# Fitting an antibody to ribosomal protein uS8

The target is an archaeal uS8, a protein of the small ribosomal subunit. The site is a helix rich in charged side chains, together with the strands, loops and second helix beside it.

Target sequence: MRHDLLNDALVTLRHADQHGQGEVALAPASHLIGEVLRILREHHYVEEFTFVPTGRGGKYDVKLSRRINSCGVIKPRIAVPHRELERYESRFLPAQDFGLLVLSTNRGVITHQQARELKLGGRLIAYVY

The starting antibody Fv: VH: QVQLVQSGAEVKKPGASVKVSCKASGYIFTYYYMHWVRQAPGQGLEWMGRIYPLIGLTKYAPRLQDRVTMTRDTSTSTVYMELSSLRSEDTAVYYCARNLTTSSNYWGQGTTVTVSS VL: DVVMTQSPLSLPVTLGQPASISCKSSQSFLNGKGLNLLNWFQQRPGQSPRRLIYWASKRASGVPDRFSGSGSGTDFTLKISRVEAEDVGVYYCMQHAQYPLTFGQGTRLEIK

The predicted pose of the binder on its target:
């Protein structure tokens, strides 16, 4: 089965949060999913997450509090220079300073605001608002 | 179990610098911001700044930004706070704290820095 | 900078009685997700601070039920329903809606 693991995780997460579930498990785990969850927690879209080792590559147990209006992957993973980040913010987010874009950069997975601050370009991988 | 273990007490003269370390264990070091907070004797808490260990991105309190530098070493899971041009007013206990802004929060034991002539 | 003002600064309380601490901010913390980005910390004598309350009203793990937080916008309250001897210490509110993070001056709770 060849699926986008991040897409599967974000679909599951969005559905669980929108239906008022207090928690959800995301399996299988991956480094990319963990890095996106870290960003979601730091920006208060999820309350917490915990990596749980399993015999099948692990999972994340995620604590929710109905703070996600929408989230999803961005396909294709558009390469964006740091000076053009505002243009893509307008394209994928519903309002100025509302929500965030997640980028994969050569220094890690970060938000569009962090990328602008560090003057880093990267590939857009996800949005949340 | 999450632990934050700080370096030992320091006595410094005015004009010197001090570098306090905070070694983290029991969690994924790069998943959490590390903050520094200080407390002068008999006084309240003052936020000094924070570092995002994954990429080394910092944010400092404006009052201190010309004198404070925060760094980290991901291979040893350690953050550092360096304060230069020390004054007697910098005498305080310096704490590292994980996660002041989210649901999980842990504090180091504190490091006493005394600045005396 | 957001100014956090606590009252009272000194709070003598009889064991078993309730206690209430006010924290007022110069700016509102209610974000677009309906969260008040305010913490309460307790510092017992000779110890590091610990978190009691986050998001104005949620108790941190391991914090007894007698502690509760309330409020919204600019006005916040920490309540202890029945003060115990172990509650002696200094209590701080802290906002994290914008940098720099700022604390209230602290409220010293003592048993009279």
């Amino acid at each position: 089965m060849r699926h986008d693991l991040l897409n599967d995780a974000l679909v599951t997460l969005r559905h669980a949060d929108q239906h008022g579930q207090g928690e959800v498990a995301l399996a299988p785990a991956s480094h990319l999913i963990g890095e996106v969850l870290r960003i979601l927690r730091e920006h208060h879209y999820v309350e917490e997450f915990t990596f749980v080792p399993t015999g099948r590559g692990g999972k994340y147990d995620v604590k929710l509090s109905r703070r996600i209006n929408s989230c999803g992957v961005i396909k294709p993973r558009i390469a964006v220079p740091h000076r053009e980040l505002e243009r893509y913010e307008s394209r994928f987010l519903p309002a100025q300073d509302f929500g965030l874009l997640v980028l994969s950069t050569n220094r890690g997975v970060i938000t569009h605001q962090q990328a602008r601050e560090l003057k880093l370009g990267g590939r857009l991988i996800a949005y949340v608002y | 179990q999450v632990q934050l273990v700080q370096s030992g007490a320091e006595v410094k003269k005015p004009g010197a610098s001090v570098k306090v370390s905070c070694k983290a264990s029991g969690y994924i070091f790069t998943y959490y911001y590390m903050h520094w907070v200080r407390q002068a004797p008999g006084q309240g808490l003052e936020w000094m700044g924070r570092i995002y260990p994954l990429i080394g991105l910092t944010k400092y309190a404006p009052r201190l930004q010309d004198r404070v530098t925060m760094t980290r070493d991901t291979s040893t899971s350690t953050v550092y706070m360096e304060l230069s041009s020390l004054r007697s007013e910098d005498t305080a206990v310096y704490y590292c704290a994980r996660n002041l802004t989210t649901s999980s929060n842990y504090w180091g034991q504190g490091t006493t820095v005394t600045v005396s002539s | 900078d957001v100014v956090m003002t606590q009252s009272p600064l000194s709070l003598p309380v009889t064991l078993g009685q309730p206690a209430s601490i006010s924290c007022k901010s110069s700016q509102s913390f209610l974000n677009g997700k309906g969260l008040n980005l305010l913490n309460w910390f307790q510092q017992r004598p000779g110890q590091s601070p610990r978190r009691l309350i986050y998001w104005a009203s949620k108790r941190a793990s391991g914090v007894p039920d007698r502690f509760s937080g309330s409020g919204s916008g600019t006005d916040f309250t920490l309540k202890i329903s029945r003060v115990e001897a172990e509650d002696v210490g200094v209590y701080y509110c802290m906002q994290h809606a914008q940098y720099p993070l700022t604390f209230g001056q602290g409220t010293r709770l003592e048993i009279k």

Residues are numbered sequentially along each chain, not by an antibody numbering scheme. All structures and mutation effects described here come from computation, not from experiment. Each design adds one mutation to the running best, which is at first the starting antibody.

## Heavy-chain p.Tyr52Leu

What happens when leucine replaces this CDR-H2 tyrosine? Predicted affinity rises, and the design becomes the running best. Tyrosine hydrogen-bonds to target Arg38 and lies against both it and Gln114, whereas leucine keeps only the packing with Arg38. Elsewhere, heavy-chain Ile28 reaches target Phe51, and heavy-chain Tyr31 trades target Arg38 for Tyr60. A smaller hydrophobic side chain may let the neighbouring CDR-H1 loop settle better.

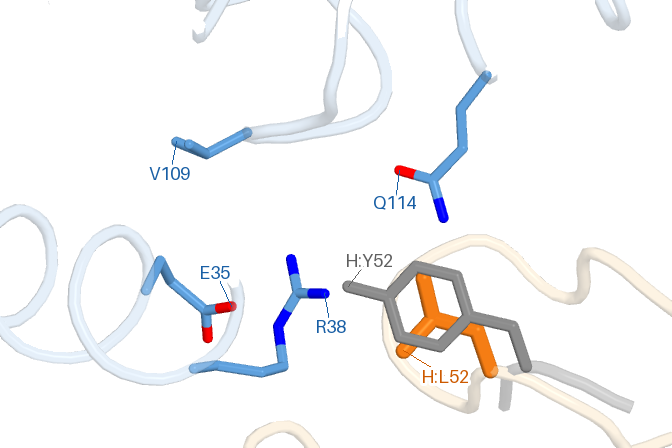
Heavy-chain p.Tyr52Leu, with the old side chain in gray, the new one in orange, and target Glu35, Arg38, Val109 and Gln114 in blue. Dashes in these pictures mark polar contacts in a single prediction; the text counts only contacts that most of the models share.

## Heavy-chain p.Ser104His

How does histidine fare in place of this CDR-H3 serine? It comes out far behind in the prediction and is dropped. Serine hydrogen-bonds to target Glu48, while histidine bonds to and rests against target Arg67, with the antibody in a different pose. The ring may be too bulky for the original arrangement.

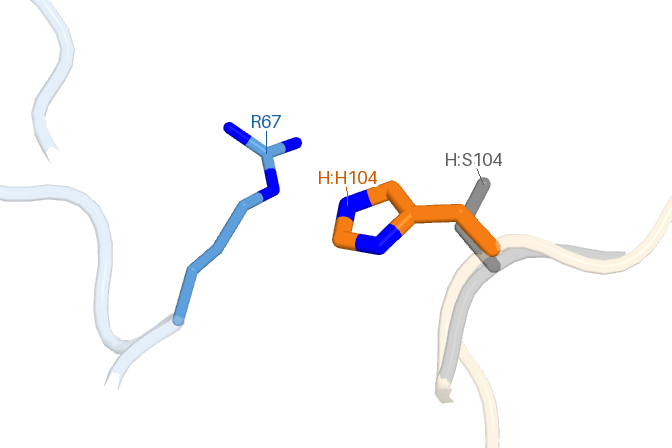
Heavy-chain p.Ser104His near target Arg67, with the earlier antibody laid onto the new pose.

## Light-chain p.His96Asp

Does exchanging this CDR-L3 histidine for aspartate matter? Predicted affinity increases greatly, and the mutation is carried forward. Histidine only grazes target His44, and aspartate has no consistent partner on the target, so direct contacts do not explain the gain.

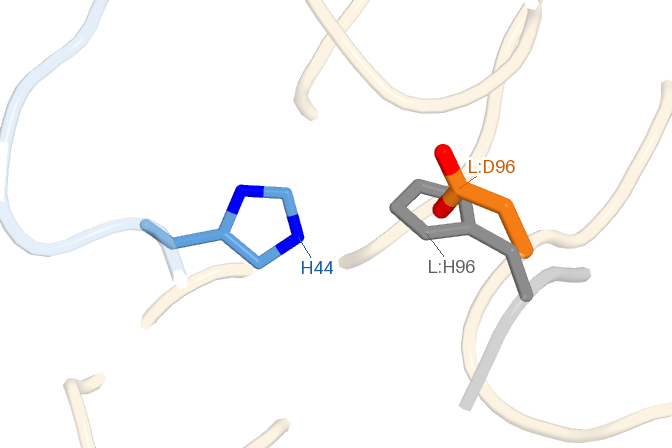
Light-chain p.His96Asp, shown with target His44.

## Heavy-chain p.Tyr32Asp

What does a negative charge do in place of this CDR-H1 tyrosine? Predicted affinity falls sharply, so tyrosine stays. It lies along target Arg41 and hydrogen-bonds to the backbone of Phe49. Aspartate forms a salt bridge with Arg41, and another appears between heavy-chain Arg50 and target Glu42, but heavy-chain Thr30 and Tyr31 lose contacts. Charge pairing, which carries the cost of shedding water, apparently cannot replace the ring's fit.

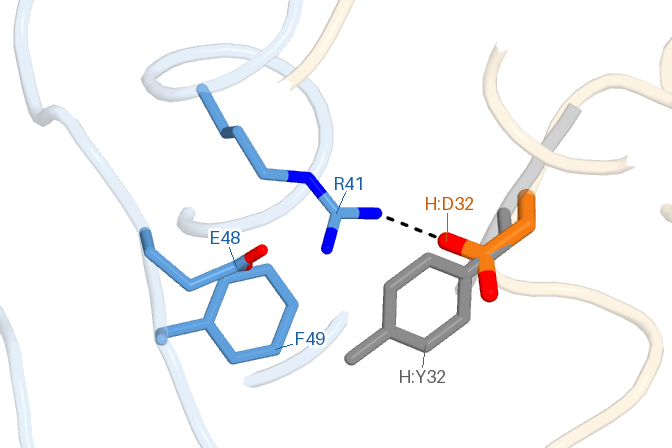
Heavy-chain p.Tyr32Asp beside target Arg41, Glu48 and Phe49.

## Heavy-chain p.Leu54Phe

How does phenylalanine compare with this CDR-H2 leucine? It comes out behind in the prediction, and leucine is retained. Both sit against target Glu35 and Gly108, and phenylalanine also reaches Val109. The contacts show no obvious penalty, though the rigid ring may fit the space less comfortably.

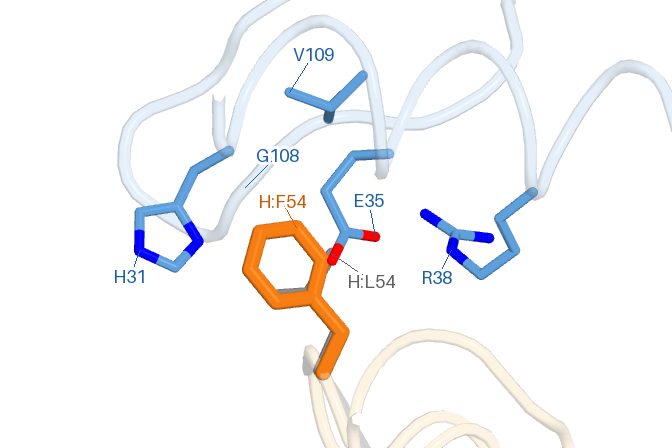
Heavy-chain p.Leu54Phe among target residues including Glu35, Gly108 and Val109.

## Heavy-chain p.Thr30Lys

What follows when this CDR-H1 threonine becomes lysine? Predicted affinity decreases steeply, leaving the running best unchanged. Threonine hydrogen-bonds to target Glu35. Lysine could in principle pair with that acid, yet it only brushes target His31, Glu35 and Arg38. Heavy-chain Ile28 and Tyr31 also let go of target Phe51 and Tyr60, respectively, which suggests that the short threonine helps position the loop.

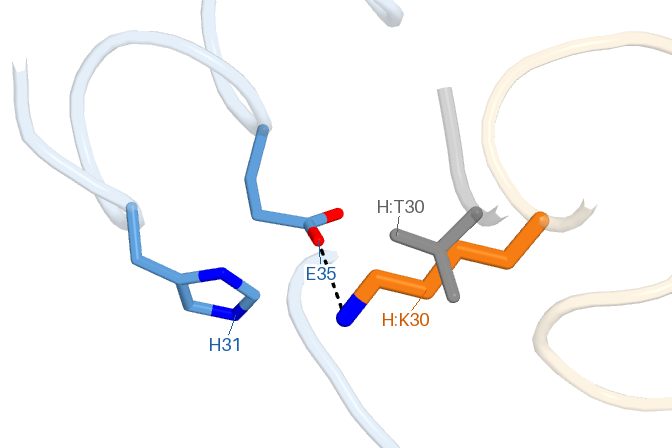
Heavy-chain p.Thr30Lys next to target His31 and Glu35.

## Heavy-chain p.Tyr31Ser

Can serine stand in for this CDR-H1 tyrosine? The design comes out far behind in the prediction and is set aside. Tyrosine nestles among target Gly34, Glu35, Phe49 and Tyr60, and hydrogen-bonds to Tyr60. Serine keeps only the bond from its own backbone to target Arg41, and nearby heavy-chain residues lose contacts too. Glycine leaves an open space on a helix surface, which a large ring probably fills well.

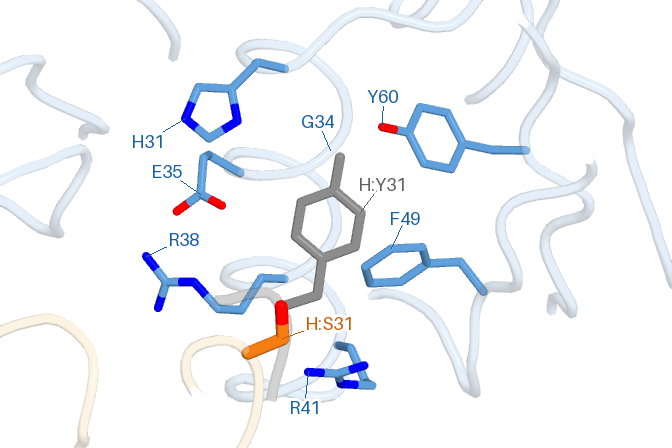
Heavy-chain p.Tyr31Ser with target residues including Gly34, Glu35, Arg41, Phe49 and Tyr60.

## Heavy-chain p.Asn99Asp

What changes when this CDR-H3 amide becomes an acid? Predicted affinity stays about the same, and the running best keeps asparagine. Aspartate gives up asparagine's hydrogen bond to target Glu42 and only skims Arg41. Meanwhile, heavy-chain Tyr32 and Tyr33 gain hydrogen bonds to target Arg41 and Glu42, respectively, which may offset the loss.

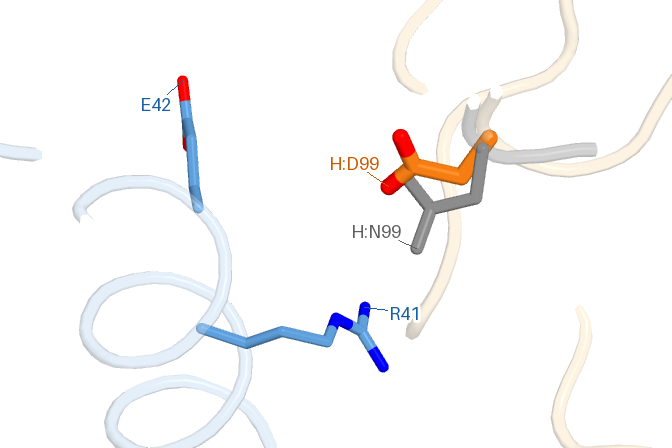
Heavy-chain p.Asn99Asp near target Arg41 and Glu42.

## Heavy-chain p.Tyr31His

Does histidine, another aromatic residue, serve in place of tyrosine here? Predicted affinity falls a long way, and tyrosine remains. Histidine preserves the contacts with target Gly34 and Phe49 and the backbone bond to Arg41, but misses Glu35 and Tyr60. Heavy-chain Thr30 also loses its bond to target Glu35. Taken with the serine result, this suggests that tyrosine's full reach matters.

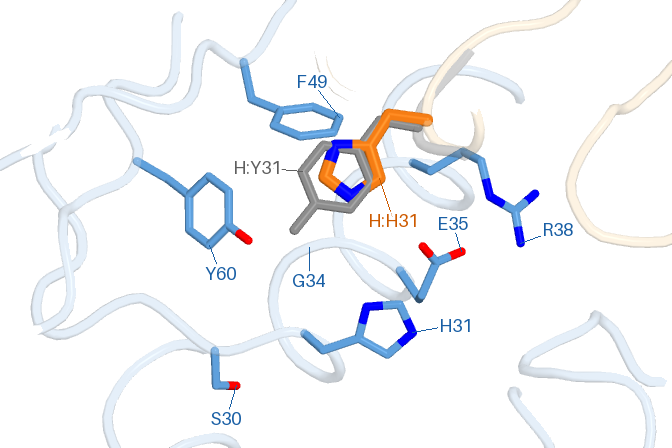
Heavy-chain p.Tyr31His amid target residues including Gly34, Glu35, Phe49 and Tyr60.

## Heavy-chain p.Thr102Trp

How does CDR-H3 respond to tryptophan in place of this threonine? Predicted affinity decreases greatly, and the mutation is discarded. Threonine rests against target Arg41. With tryptophan, the antibody cannot be placed reliably on the target, so its contacts are unknown. A lack of room for the large indole is one plausible cause.

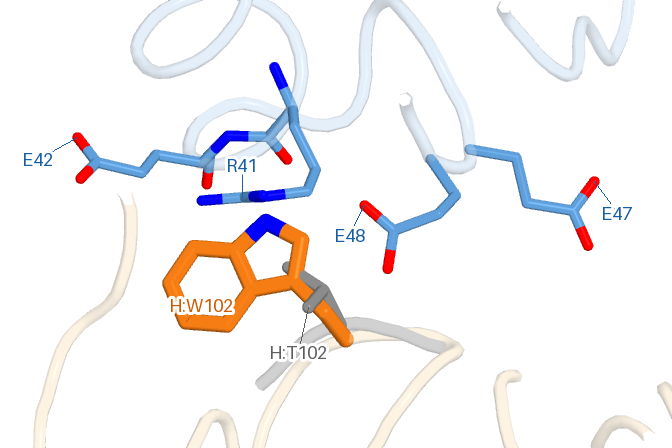
Heavy-chain p.Thr102Trp, drawn with target Arg41, Glu42, Glu47 and Glu48.

## Light-chain p.Phe29Leu

What comes of trimming this CDR-L1 phenylalanine to leucine? The design comes out ahead in the prediction and takes over as the running best. Neither side chain stays in touch with the target, so the contacts offer no explanation. An indirect effect is possible, since the same loop presents light-chain Lys33 and Leu35 to target His44 and Arg67.

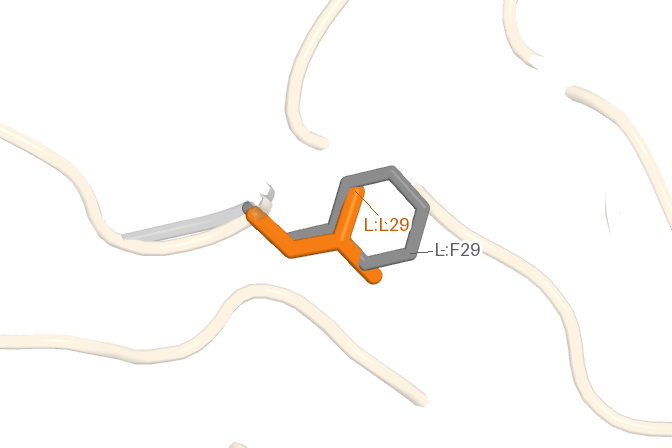
Light-chain p.Phe29Leu, with no target residue near enough to be drawn.

## Heavy-chain p.Leu52Gln

Can polar glutamine take over from this CDR-H2 leucine? Predicted affinity falls heavily, so leucine is kept. Leucine leans on target Arg38, whereas the glutamine design yields no trustworthy pose from which to read contacts. Arginine has a hydrocarbon stem beneath its charged tip, and that stem may be better served by a nonpolar neighbour.

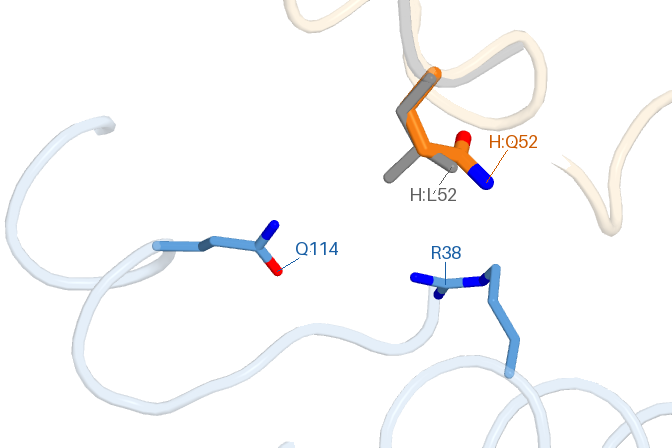
Heavy-chain p.Leu52Gln laid onto the earlier design's pose, with target Arg38 and Gln114.

## Light-chain p.Leu35Arg

What is the effect of arginine in place of this CDR-L1 leucine? It comes out far behind in the prediction and is not adopted. Leucine lies against target His44 and Arg67. Arginine gains a hydrogen bond to target Ser65, but leaves His44 and brings its positive charge close to Arg67. Repulsion probably contributes, as may the hydrogen bonds lost by heavy-chain Thr30 and Asn99.

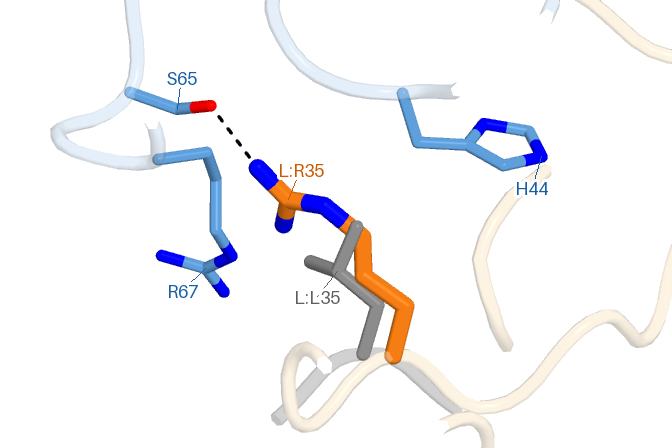
Light-chain p.Leu35Arg beside target His44, Ser65 and Arg67.

## Heavy-chain p.Leu52Thr

How does the shorter threonine compare with leucine here? Predicted affinity decreases, and leucine again stays. Threonine does not maintain the contact with target Arg38. Heavy-chain Ser104 gains a bond to target Glu48, while heavy-chain Asn99 loses its bond to target Glu42. Alongside tyrosine and glutamine, this points to a preference for a medium-sized hydrophobic side chain.

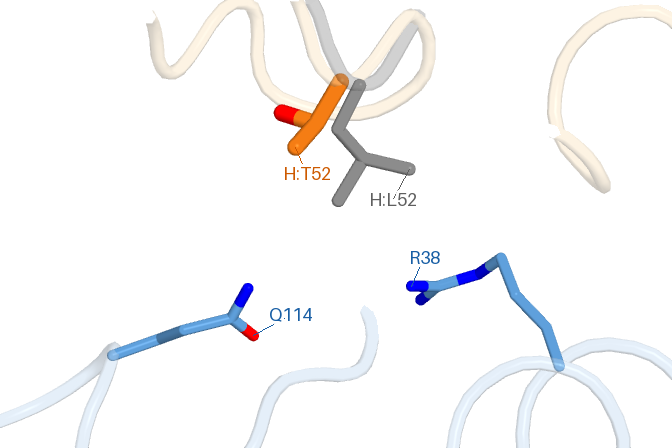
Heavy-chain p.Leu52Thr, shown with target Arg38 and Gln114.

## Heavy-chain p.Ser104Asp

What if this CDR-H3 serine becomes aspartate? Predicted affinity is essentially unchanged, and serine is retained. In the running best, serine makes only glancing contact with target Glu48. Aspartate puts a like charge near that acid, and heavy-chain Tyr32 and Asn99 lose hydrogen bonds, so the contacts do not account for the tolerance. Given the histidine result, size may matter more than charge here.

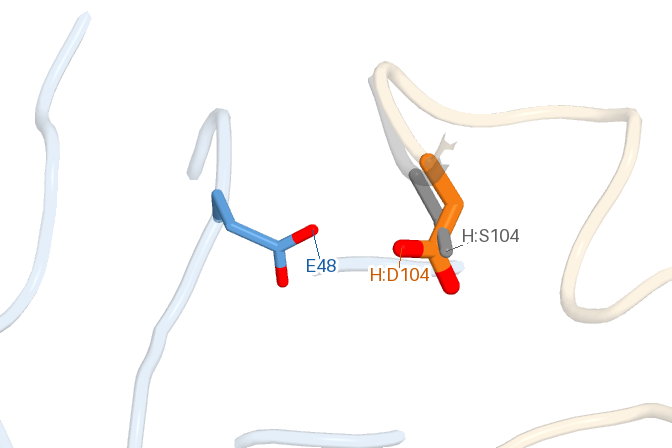
Heavy-chain p.Ser104Asp next to target Glu48.

## Heavy-chain p.Ile28Pro

Does proline suit the place of this CDR-H1 isoleucine? Predicted affinity falls sharply, and the running best stands. Isoleucine makes a hydrophobic contact with target Phe51 that proline does not sustain, and heavy-chain Thr30 loses its bond to target Glu35. Proline restricts the backbone, so it may reshape the loop as well as remove packing.

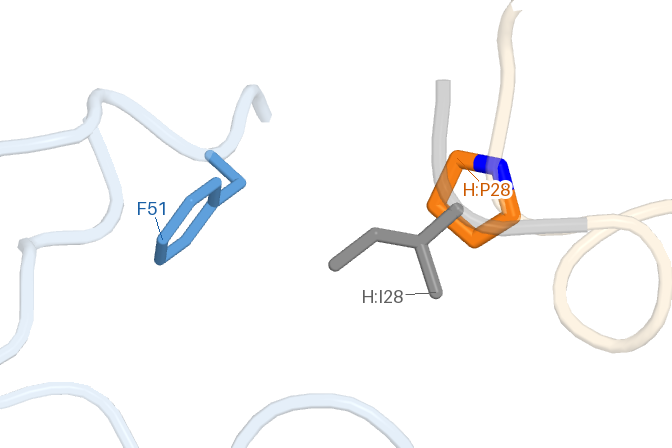
Heavy-chain p.Ile28Pro, drawn with target Phe51.

## Heavy-chain p.Tyr52Leu with light-chain p.Phe29Leu and p.His96Asp

The best design overall carries these three mutations. It comes out far ahead of the starting antibody in the prediction, and its interface is modelled with confidence.

Its sequences: VH: QVQLVQSGAEVKKPGASVKVSCKASGYIFTYYYMHWVRQAPGQGLEWMGRILPLIGLTKYAPRLQDRVTMTRDTSTSTVYMELSSLRSEDTAVYYCARNLTTSSNYWGQGTTVTVSS VL: DVVMTQSPLSLPVTLGQPASISCKSSQSLLNGKGLNLLNWFQQRPGQSPRRLIYWASKRASGVPDRFSGSGSGTDFTLKISRVEAEDVGVYYCMQDAQYPLTFGQGTRLEIK

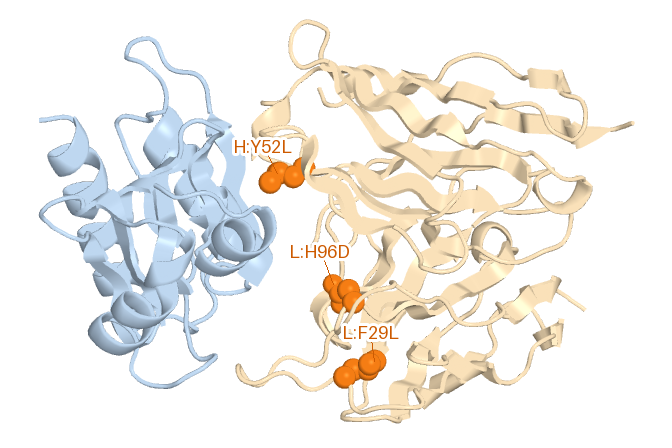
The whole final complex, with the target in pale blue, the antibody in pale orange and the side chains that differ from the start as orange spheres.

## What uS8 wants from a binder

The predictions favor an interface built around heavy-chain CDR-H1. Its hydrophobic Ile28 meets target Phe51, its short, polar Thr30 bonds to target Glu35, its Tyr31 reaches across target Gly34 to Phe49 and Tyr60, and its Tyr32 lies along target Arg41. Every substitution tried in this loop lowers predicted affinity greatly.

Elsewhere they favor leucine, even beside charged target residues: heavy-chain Leu52 against target Arg38, heavy-chain Leu54 against target Glu35 and Gly108, and light-chain Leu35 against target His44 and Arg67. In the heavy chain, compact side chains suit positions 102 and 104, and aspartate is tolerated at 99 or 104. Light-chain Leu29 and Asp96 are preferred although neither holds the target directly. Light-chain Tyr54, Trp55 and Lys58 surround target Glu47, but no design tests alternatives there.

The predictions argue against bulky rings at heavy-chain positions 52, 54, 102 and 104, proline at heavy-chain position 28, and arginine at light-chain position 35 beside target Arg67. They also discourage giving up a well-fitted CDR-H1 side chain for a charged one, even when the target offers the opposite charge nearby.